# Mutating a helical minibinder against an alphaproteobacterial response regulator

Target, a response regulator from Alphaproteobacteria: MRTSLNLAPASSHAERSRPANDDPVRRGGDDSGPATILVVEDEVLIRLAVADYLRTCGYRVLEASTGEEAQAVFGNDEHIEVLLTDIDLGRGMNGFELARWARGQHPNVRIMLTSGVSRMAQTAGELCELPLFKKPYPHEQLAEEIRRRLNAMRHAGPGD

Starting minibinder, 63 residues: MTQLEKLLQSRFELLLFMVRNAEKMGPPAKDFTQLLYLILEVQIEEERRRERRRRRGGHHRHQ

This is the structural model for those sequences.
Amino acid sequence: MRTSLNLAPASSHAERSRPANDDPVRRGGDDSGPATILVVEDEVLIRLAVADYLRTCGYRVLEASTGEEAQAVFGNDEHIEVLLTDIDLGRGMNGFELARWARGQHPNVRIMLTSGVSRMAQTAGELCELPLFKKPYPHEQLAEEIRRRLNAMRHAGPGD
Amino acid sequence: MTQLEKLLQSRFELLLFMVRNAEKMGPPAKDFTQLLYLILEVQIEEERRRERRRRRGGHHRHQ
Repeated sequence: MRTSLNLAPASSHAERSRPANDDPVRRGGDDSGPATILVVEDEVLIRLAVADYLRTCGYRVLEASTGEEAQAVFGNDEHIEVLLTDIDLGRGMNGFELARWARGQHPNVRIMLTSGVSRMAQTAGELCELPLFKKPYPHEQLAEEIRRRLNAMRHAGPGD
Repeated sequence: MTQLEKLLQSRFELLLFMVRNAEKMGPPAKDFTQLLYLILEVQIEEERRRERRRRRGGHHRHQ
């Protein structure tokens, strides 16, 4: 059974690729790979919890503790589809400043700003579509439905 | 707002989120939100300890 929760191949990337798919490695490489989220949060335990949850949902997750570190991660990884950042990052660049920079430098990245733990939990839940299935479903059909929803998120959210 | 007030607000808002979404959350989401709640509890206790130290230090110095 193919249970991959990757975004790229099922959503006809080409017709919407102008703004939504500027990650060259993902476009030219492994289309079966998971969507990548960069999580930016200065509190280490909150960041680890959020990243772990998103990984459980099938995302590839990169982490940064500061806005400056996040900028460096963007410089090293061309496949970031979502920037999830807290507004308050302590010292240095805050999440608004990071978001403005990312919009200018990486216009196809979906930017999700959060203010505090509750909003970050809500945003992570939306990205995982809050596990809607309280009961087991047939594995193949469930995997395809989840993959289709993740593909829609990658192409519809940031681009639209 | 003080740091403690911000943390208490965050805990309250997280609790409301958990209650509003209780029926929609499966075990991974429940574990995740419960972990975040515990992290906030630790941070609140740490900040209460810091505030107690500031009050004691302030009384010692020049209050």

The site is a largely hydrophobic helical surface formed by target Leu45, Ile46, Ala49, Val50 and Tyr53, together with Val117, Ala121 and Ala124. Binder helix 2 lies against it through Phe32, Leu35, Leu36, Ile39 and Leu40, while helix 1 reaches target Ser118 and Gln122. All structures and outcomes here come from prediction, and no binding has been measured.

Each candidate carries a pair of binder mutations and is compared with the parent sequence, the best design up to that point.

## p.Phe32Trp and p.Leu40Lys

With p.Phe32Trp and p.Leu40Lys, the modelled interaction gets much weaker, and no reliable pose emerges. In the parent, Phe32 nestles among target Ala49, Val50, Tyr53, Ala121 and Ala124, and Leu40 rests on target Val117. Tryptophan may overfill the first site, while lysine brings charge to a nonpolar contact. Either could be responsible.

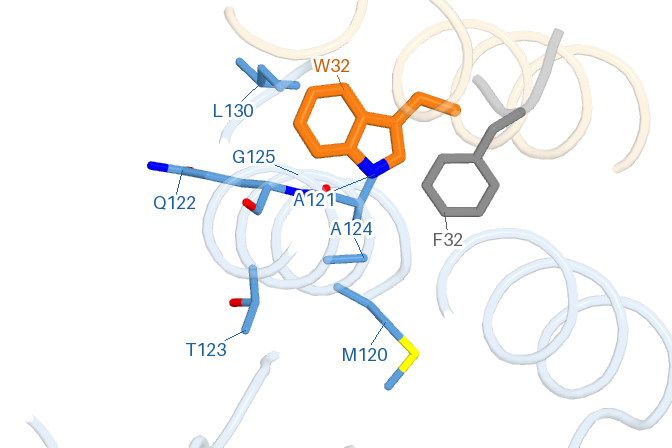
Binder p.Phe32Trp near target Ala121 and Ala124, with the old side chain gray, the new one orange and target residues blue. Here and below, any dashes link polar atoms that lie close in one sampled model; the text goes by what most predictions agree on, which may be fewer bonds.

## p.Gln3Arg and p.Ser10Gln

The modelled interaction gets stronger with p.Gln3Arg and p.Ser10Gln, and both are carried forward. Position 3 in helix 1 has no stable target contact before or after. Gln10 grazes target Gly116 and Val117, which the shorter serine does not consistently reach. The pose also shifts, so this light touch may not explain the gain.

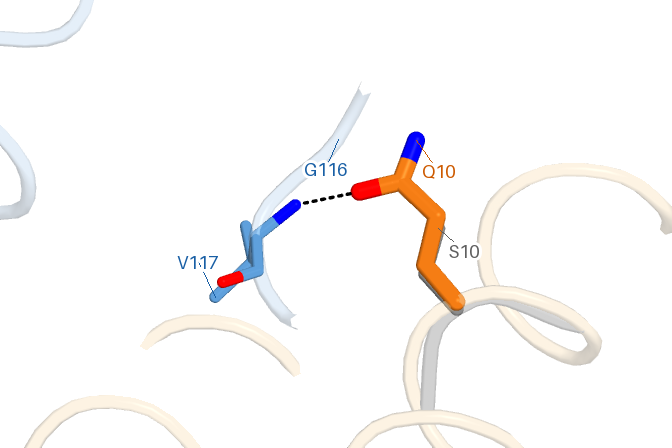
Binder p.Ser10Gln beside target Gly116 and Val117.

## p.Pro28Val and p.Glu41Arg

Combining p.Pro28Val and p.Glu41Arg greatly weakens the modelled interaction. In the parent's helix 2, Pro28 brushes target Tyr53, Leu132, Lys134 and Tyr137, and Glu41 forms a salt bridge with target Arg154. The candidate cannot be placed with confidence. Charge reversal could turn that attraction into repulsion, although losing proline may also alter the helix.

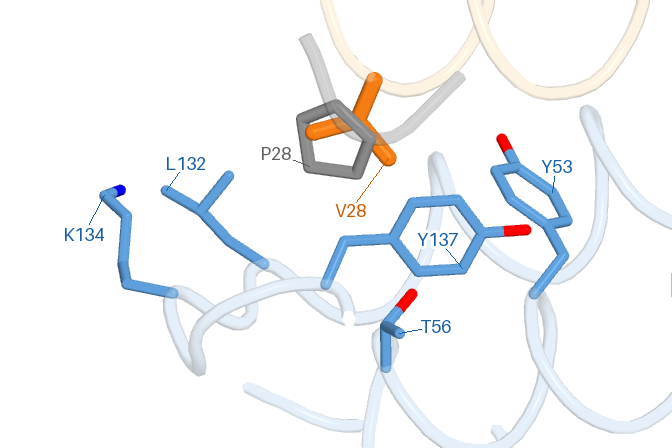
Binder p.Pro28Val with target Tyr53, Leu132, Lys134 and Tyr137.

## p.Phe32Tyr and p.Glu41Gln

The candidate with p.Phe32Tyr and p.Glu41Gln also has a much weaker modelled interaction and an uncertain pose. Tyrosine adds a hydroxyl to the mostly nonpolar pocket around binder Phe32, which in this parent includes target Tyr137. Glutamine removes the charge that pairs with target Arg154. Both replacements of Glu41 accompany large losses, but neither is tested alone.

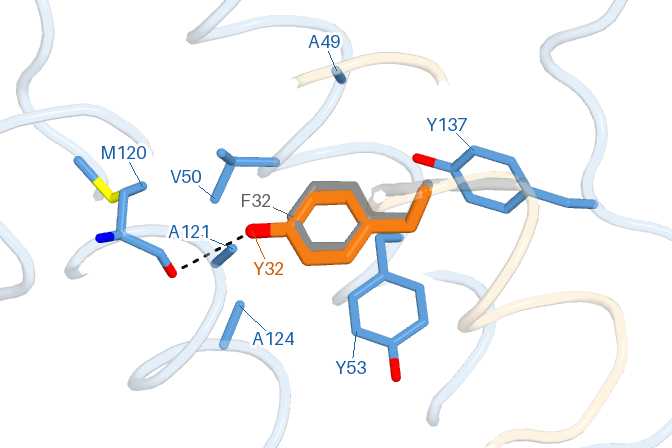
Binder p.Phe32Tyr among target Ala49, Val50, Tyr53, Ala121 and Tyr137.

## p.Leu35Ile and p.Arg56Thr

After p.Leu35Ile and p.Arg56Thr, the modelled interaction is essentially unchanged, and the parent stays. Leu35 lies against target Ala49, His139, Leu142 and Ala143, whereas Ile35 meets target Tyr137 and His139. Thr56 gives up the arginine's marginal contact with target Pro158. Position 35 appears to tolerate a differently branched hydrophobe.

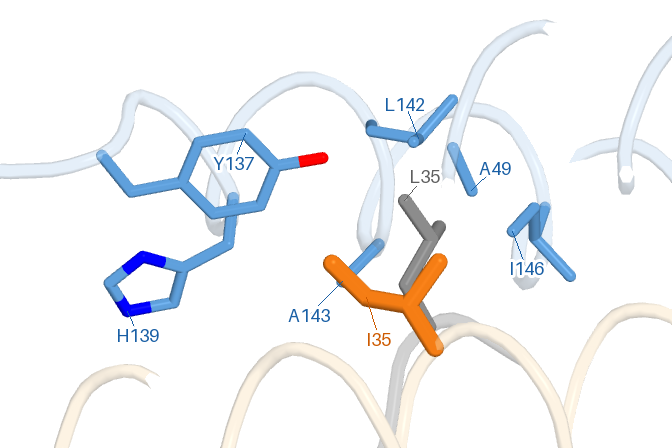
Binder p.Leu35Ile near target Ala49, Tyr137, His139 and Leu142.

## p.Leu36Tyr and p.Arg49Lys

A far weaker modelled interaction follows p.Leu36Tyr and p.Arg49Lys, with no dependable pose. Leu36 sits between target Ile46, Val117 and Ala121, where a long ring with a polar tip may not fit. Binder Arg49 contacts target Met153 and pairs with target Asp160. Lysine preserves that charge, making position 36 the likelier cause.

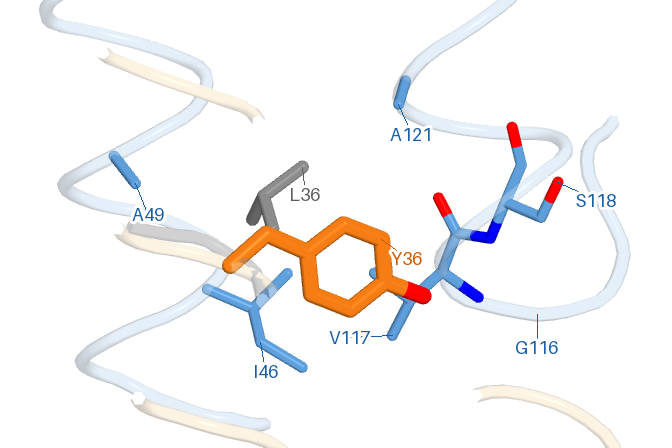
Binder p.Leu36Tyr with target Ile46, Val117 and Ala121.

## p.Gly26Ser and p.Gln43Leu

With p.Gly26Ser and p.Gln43Leu, the modelled interaction gets much stronger, and this candidate becomes the parent. In the binder's loop, Ser26 lightly touches target Glu129, where glycine has no lasting contact. In helix 2, Leu43 trades the glutamine's hydrogen bond to target Glu43 for packing against the same residue. Binder Phe17 loses contact with target Ala121.

Leucine may extend the hydrophobic face of helix 2, and serine may restrain the loop, but their contributions cannot be separated.

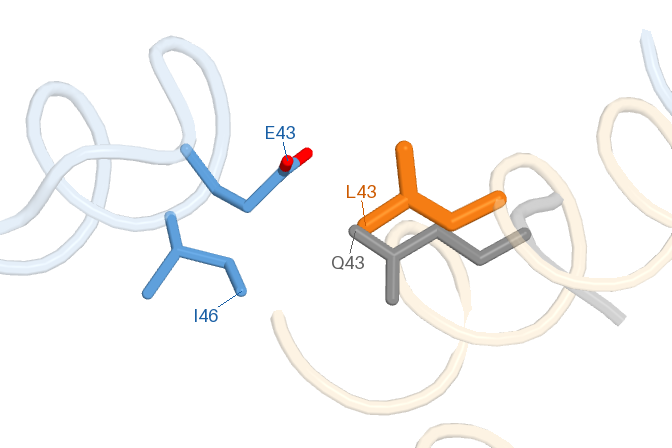
Binder p.Gln43Leu beside target Glu43 and Ile46.

## p.Asp31Tyr and p.Leu36Tyr

Introducing p.Asp31Tyr and p.Leu36Tyr makes the modelled interaction much weaker and leaves the pose unresolved. Binder Asp31 has no regular target contact to lose, whereas Leu36 still occupies the space between target Ile46, Val117 and Ala121. A second large loss with Tyr36, alongside a different mutation, supports a poor fit there.

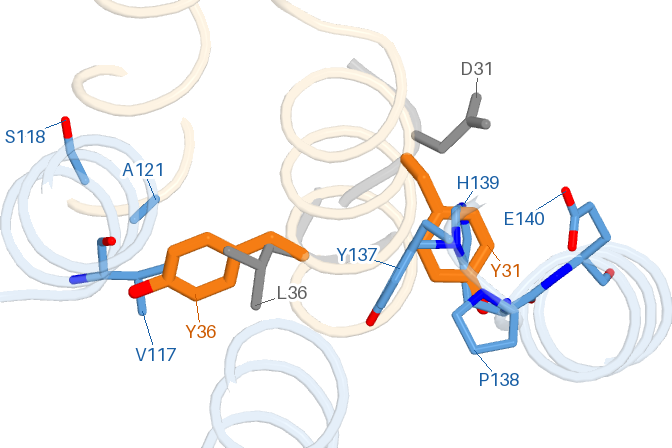
Binder p.Leu36Tyr and p.Asp31Tyr with target Val117, Ala121, Tyr137 and His139.

## p.Leu40Val and p.Glu45Ser

The modelled interaction weakens sharply with p.Leu40Val and p.Glu45Ser. Val40 loses the leucine's packing on target Val117 and only skims target Ile46. Binder position 45 has no persistent contact in either form.

The pose shifts: binder Gln10 and Leu14 gain packing on target Val117, and binder Phe17 on target Ser118. Meanwhile, binder Gln10 loses its hydrogen bond to the Val117 backbone, and binder Leu35 leaves target Ala49. Valine may be too short for this position, and it also favors helices less than leucine does.

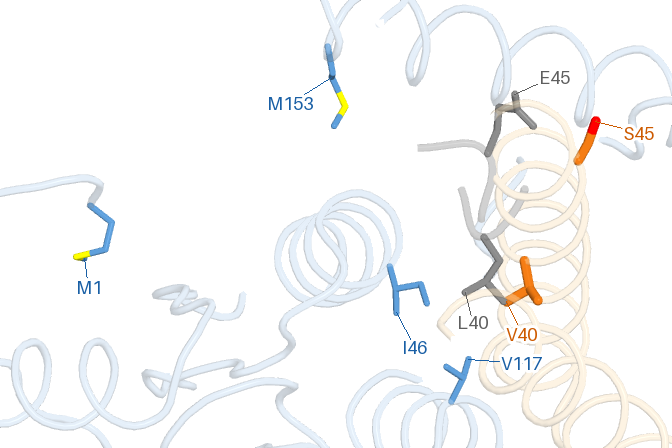
Binder p.Leu40Val and p.Glu45Ser with target Ile46, Val117 and Met153.

## p.Leu15His and p.Ala29Phe

Together, p.Leu15His and p.Ala29Phe strengthen the modelled interaction, and both enter the parent sequence. Position 15 in helix 1 makes no stable target contact either way. Ala29 only just reaches target Tyr53, but Phe29 packs against target Tyr53, Ala121 and Gly125 as the pose shifts. Small target residues plausibly leave room for the ring, making it the more likely contributor.

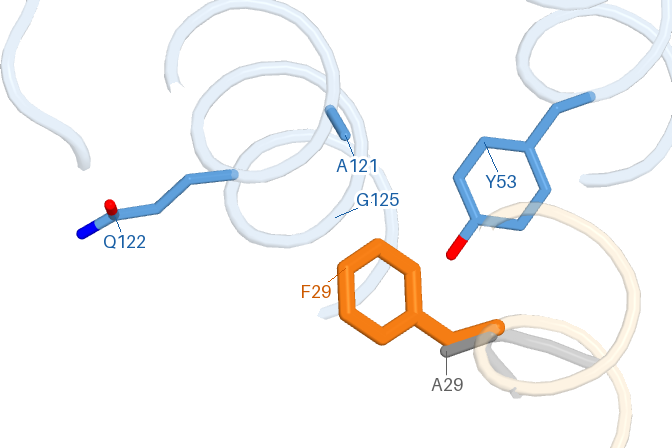
Binder p.Ala29Phe near target Tyr53, Ala121 and Gly125.

## p.Phe17Leu and p.Phe32Tyr

The modelled interaction gets weaker with p.Phe17Leu and p.Phe32Tyr. Leu17 keeps the contact with target Gln122, and Tyr32 keeps all the phenylalanine's neighbors, although binder Gln10 loses its hydrogen bond to the target Val117 backbone. Tyrosine can therefore occupy the pocket in this background. Burying its hydroxyl, or shrinking residue 17, may carry a cost, but the contacts do not settle which.

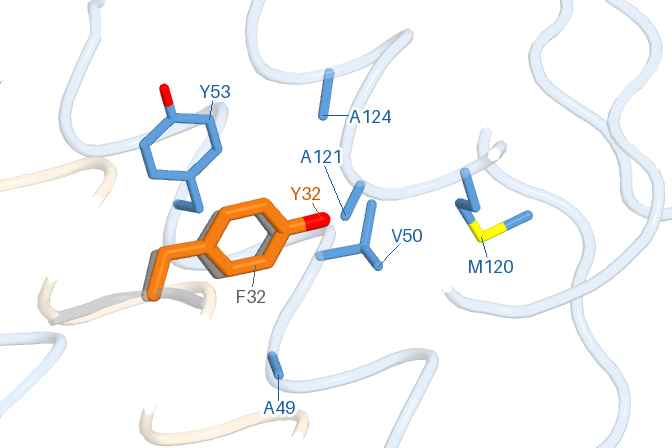
Binder p.Phe32Tyr among target Ala49, Val50, Tyr53, Ala121 and Ala124.

## p.Phe29Asp and p.Ile39Trp

Pairing p.Phe29Asp with p.Ile39Trp yields a far weaker modelled interaction and no trustworthy pose. Aspartate replaces the ring that covers target Tyr53, Ala121 and Gly125 with a short, charged group. Tryptophan adds considerable bulk where Ile39 meets target Leu45. Lost packing and crowding are both plausible explanations.

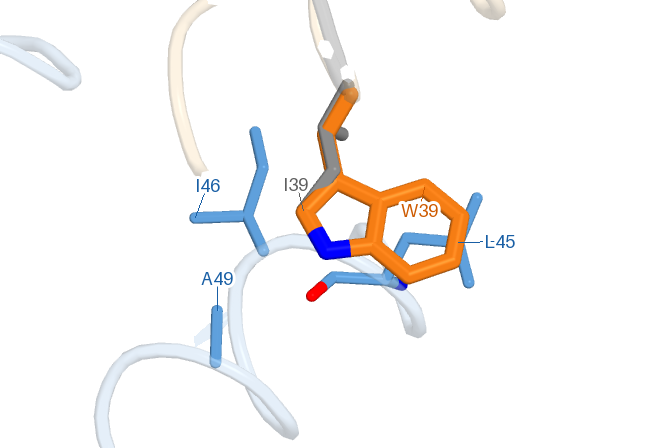
Binder p.Ile39Trp with target Leu45, Ile46 and Ala49.

## p.Glu13Asp and p.Phe32Asp

With p.Glu13Asp and p.Phe32Asp, the modelled interaction is greatly weakened, and the binder's position becomes uncertain. Binder Glu13 only grazes target Ser118, so shortening it probably matters little. Asp32 would leave much of the aromatic pocket empty and place a carboxylate beside nonpolar target Ala49, Val50 and Ala124, the more probable cause.

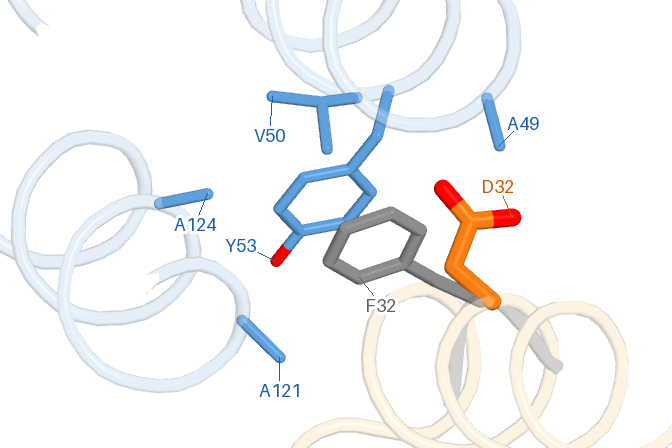
Binder p.Phe32Asp among target Ala49, Val50, Tyr53, Ala121 and Ala124.

## p.Phe29Gln and p.Leu43Lys

The mutations p.Phe29Gln and p.Leu43Lys make the modelled interaction much weaker. Gln29 retains target Tyr53 and hydrogen-bonds to target Glu129, but loses target Ala121 and Gly125. Lys43 packs against target Glu43 and forms a salt bridge with it, while the parent's bridge from binder Arg3 to that glutamate disappears. One ion pair thus replaces another, and the new polar contacts apparently fail to repay the lost hydrophobic surface.

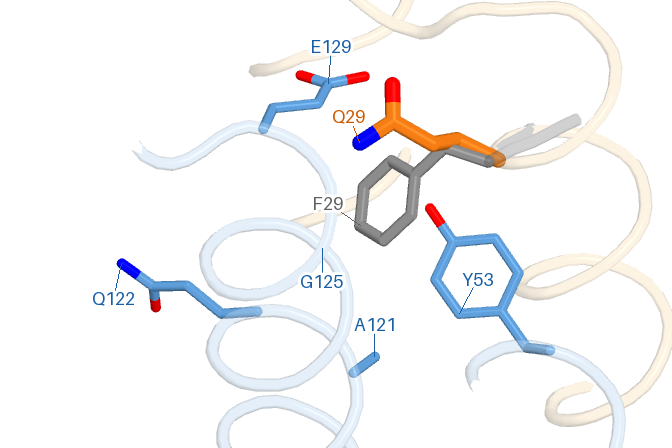
Binder p.Phe29Gln near target Tyr53, Ala121, Gly125 and Glu129.

## p.Leu36Trp and p.Ile39Met

A much weaker modelled interaction, without a credible pose, results from p.Leu36Trp and p.Ile39Met. Tryptophan is larger still than the tyrosine tried between target Ile46, Val117 and Ala121, consistent with a size limit at binder position 36. Methionine replaces the branched isoleucine against target Leu45 with a flexible chain, and may contribute too.

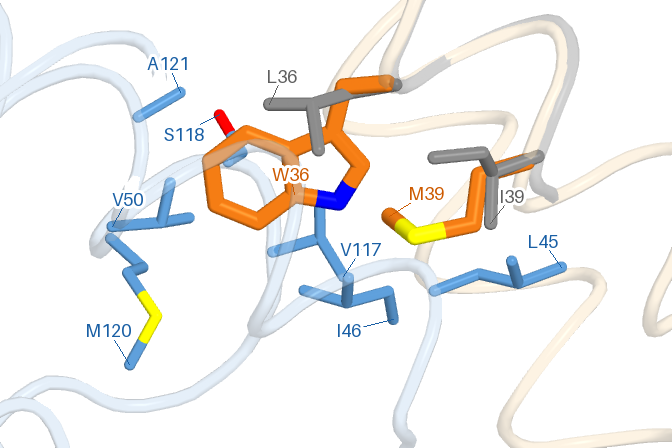
Binder p.Leu36Trp and p.Ile39Met with target Leu45, Ile46, Val117 and Ala121.

## p.Thr33Trp and p.Leu43Gln

The modelled interaction weakens with p.Thr33Trp and p.Leu43Gln. Thr33 makes only slight contact with target Ala121, whereas Trp33 lies on target Ser118, Ala121 and Gln122. The restored Gln43 merely brushes target Glu43 and Ile46.

Binder Leu14 gains target Val117, but binder Leu36 loses target Ala121, and binder Leu40 and Gln10 lose their packing and backbone hydrogen bond, respectively, with Val117. The new ring may lever neighboring residues away, and removing Leu43 may add to the loss.

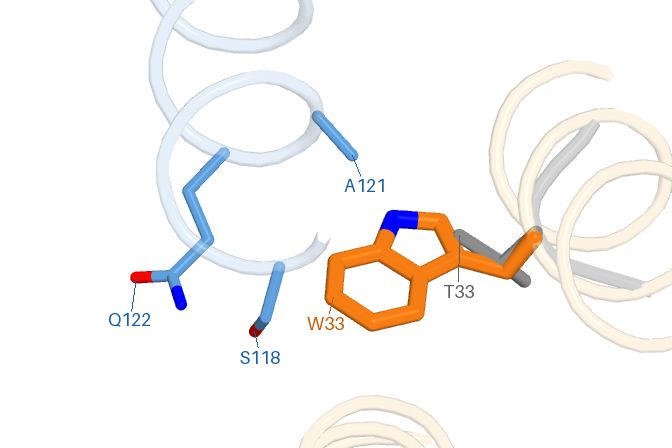
Binder p.Thr33Trp beside target Ser118, Ala121 and Gln122.

## p.Gln10Glu and p.His59Gly

With p.Gln10Glu and p.His59Gly, the modelled interaction stays about the same, and the parent is retained. Gln10 packs on target Gly116 and hydrogen-bonds to the target Val117 backbone, while Glu10 only grazes both. Position 59, in the binder's tail, has no consistent contact either way. That hydrogen bond therefore seems dispensable.

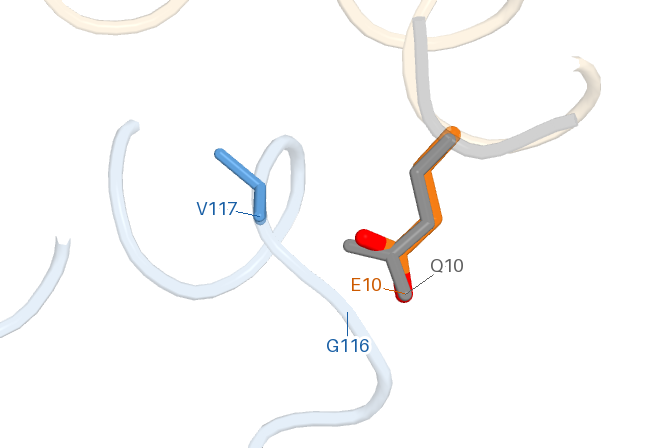
Binder p.Gln10Glu beside target Gly116 and Val117.

## Final design

The best design overall has the sequence: MTRLEKLLQQRFELHLFMVRNAEKMSPPFKDFTQLLYLILEVLIEEERRRERRRRRGGHHRHQ

It carries p.Gln3Arg, p.Ser10Gln, p.Leu15His, p.Gly26Ser, p.Ala29Phe and p.Gln43Leu. Its modelled interaction is much stronger than the starting binder's, and its interface is confidently predicted.

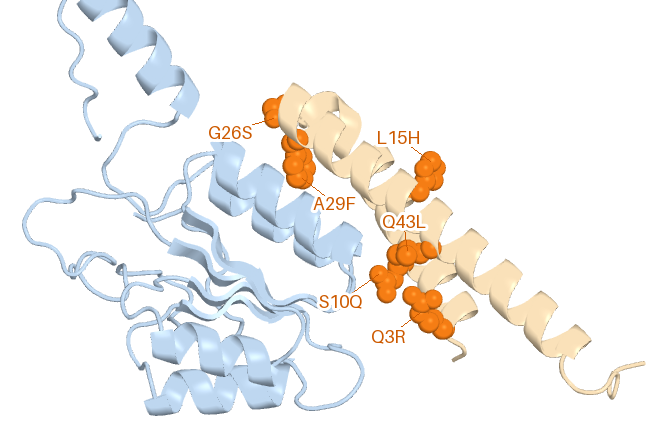
The final complex, with the target pale blue, the binder pale orange and side chains that differ from the start shown as orange spheres.

## What the target wants from a binder

The predictions favor a hydrophobic face on binder helix 2, although paired mutations leave individual contributions inferred. Phenylalanine suits position 32, among target Ala49, Val50, Tyr53, Ala121 and Ala124, and position 29, over target Tyr53, Ala121 and Gly125. Medium-sized aliphatic residues complete the face: Leu36 between target Ile46, Val117 and Ala121, Ile39 on target Leu45, Leu40 on target Val117 and Leu43 against target Glu43. Leu35 meets target Ala49, and isoleucine is tolerated at that position in an earlier parent.

Helix 1 adds contacts from Leu14 to target Ser118 and from Phe17 to target Gln122, plus a salt bridge from Arg3 to target Glu43. Position 10 accepts glutamine or glutamate.

The predictions disfavor polar replacements at binder positions 29, 32 and 43, large aromatics at 36, tryptophan at 32, 33 or 39, and a shorter or charged residue at 40. Replacing binder Glu41 also accompanies predicted losses, though it lies outside the final interface. Overall, they favor well-fitted nonpolar packing over added hydrogen bonds or salt bridges.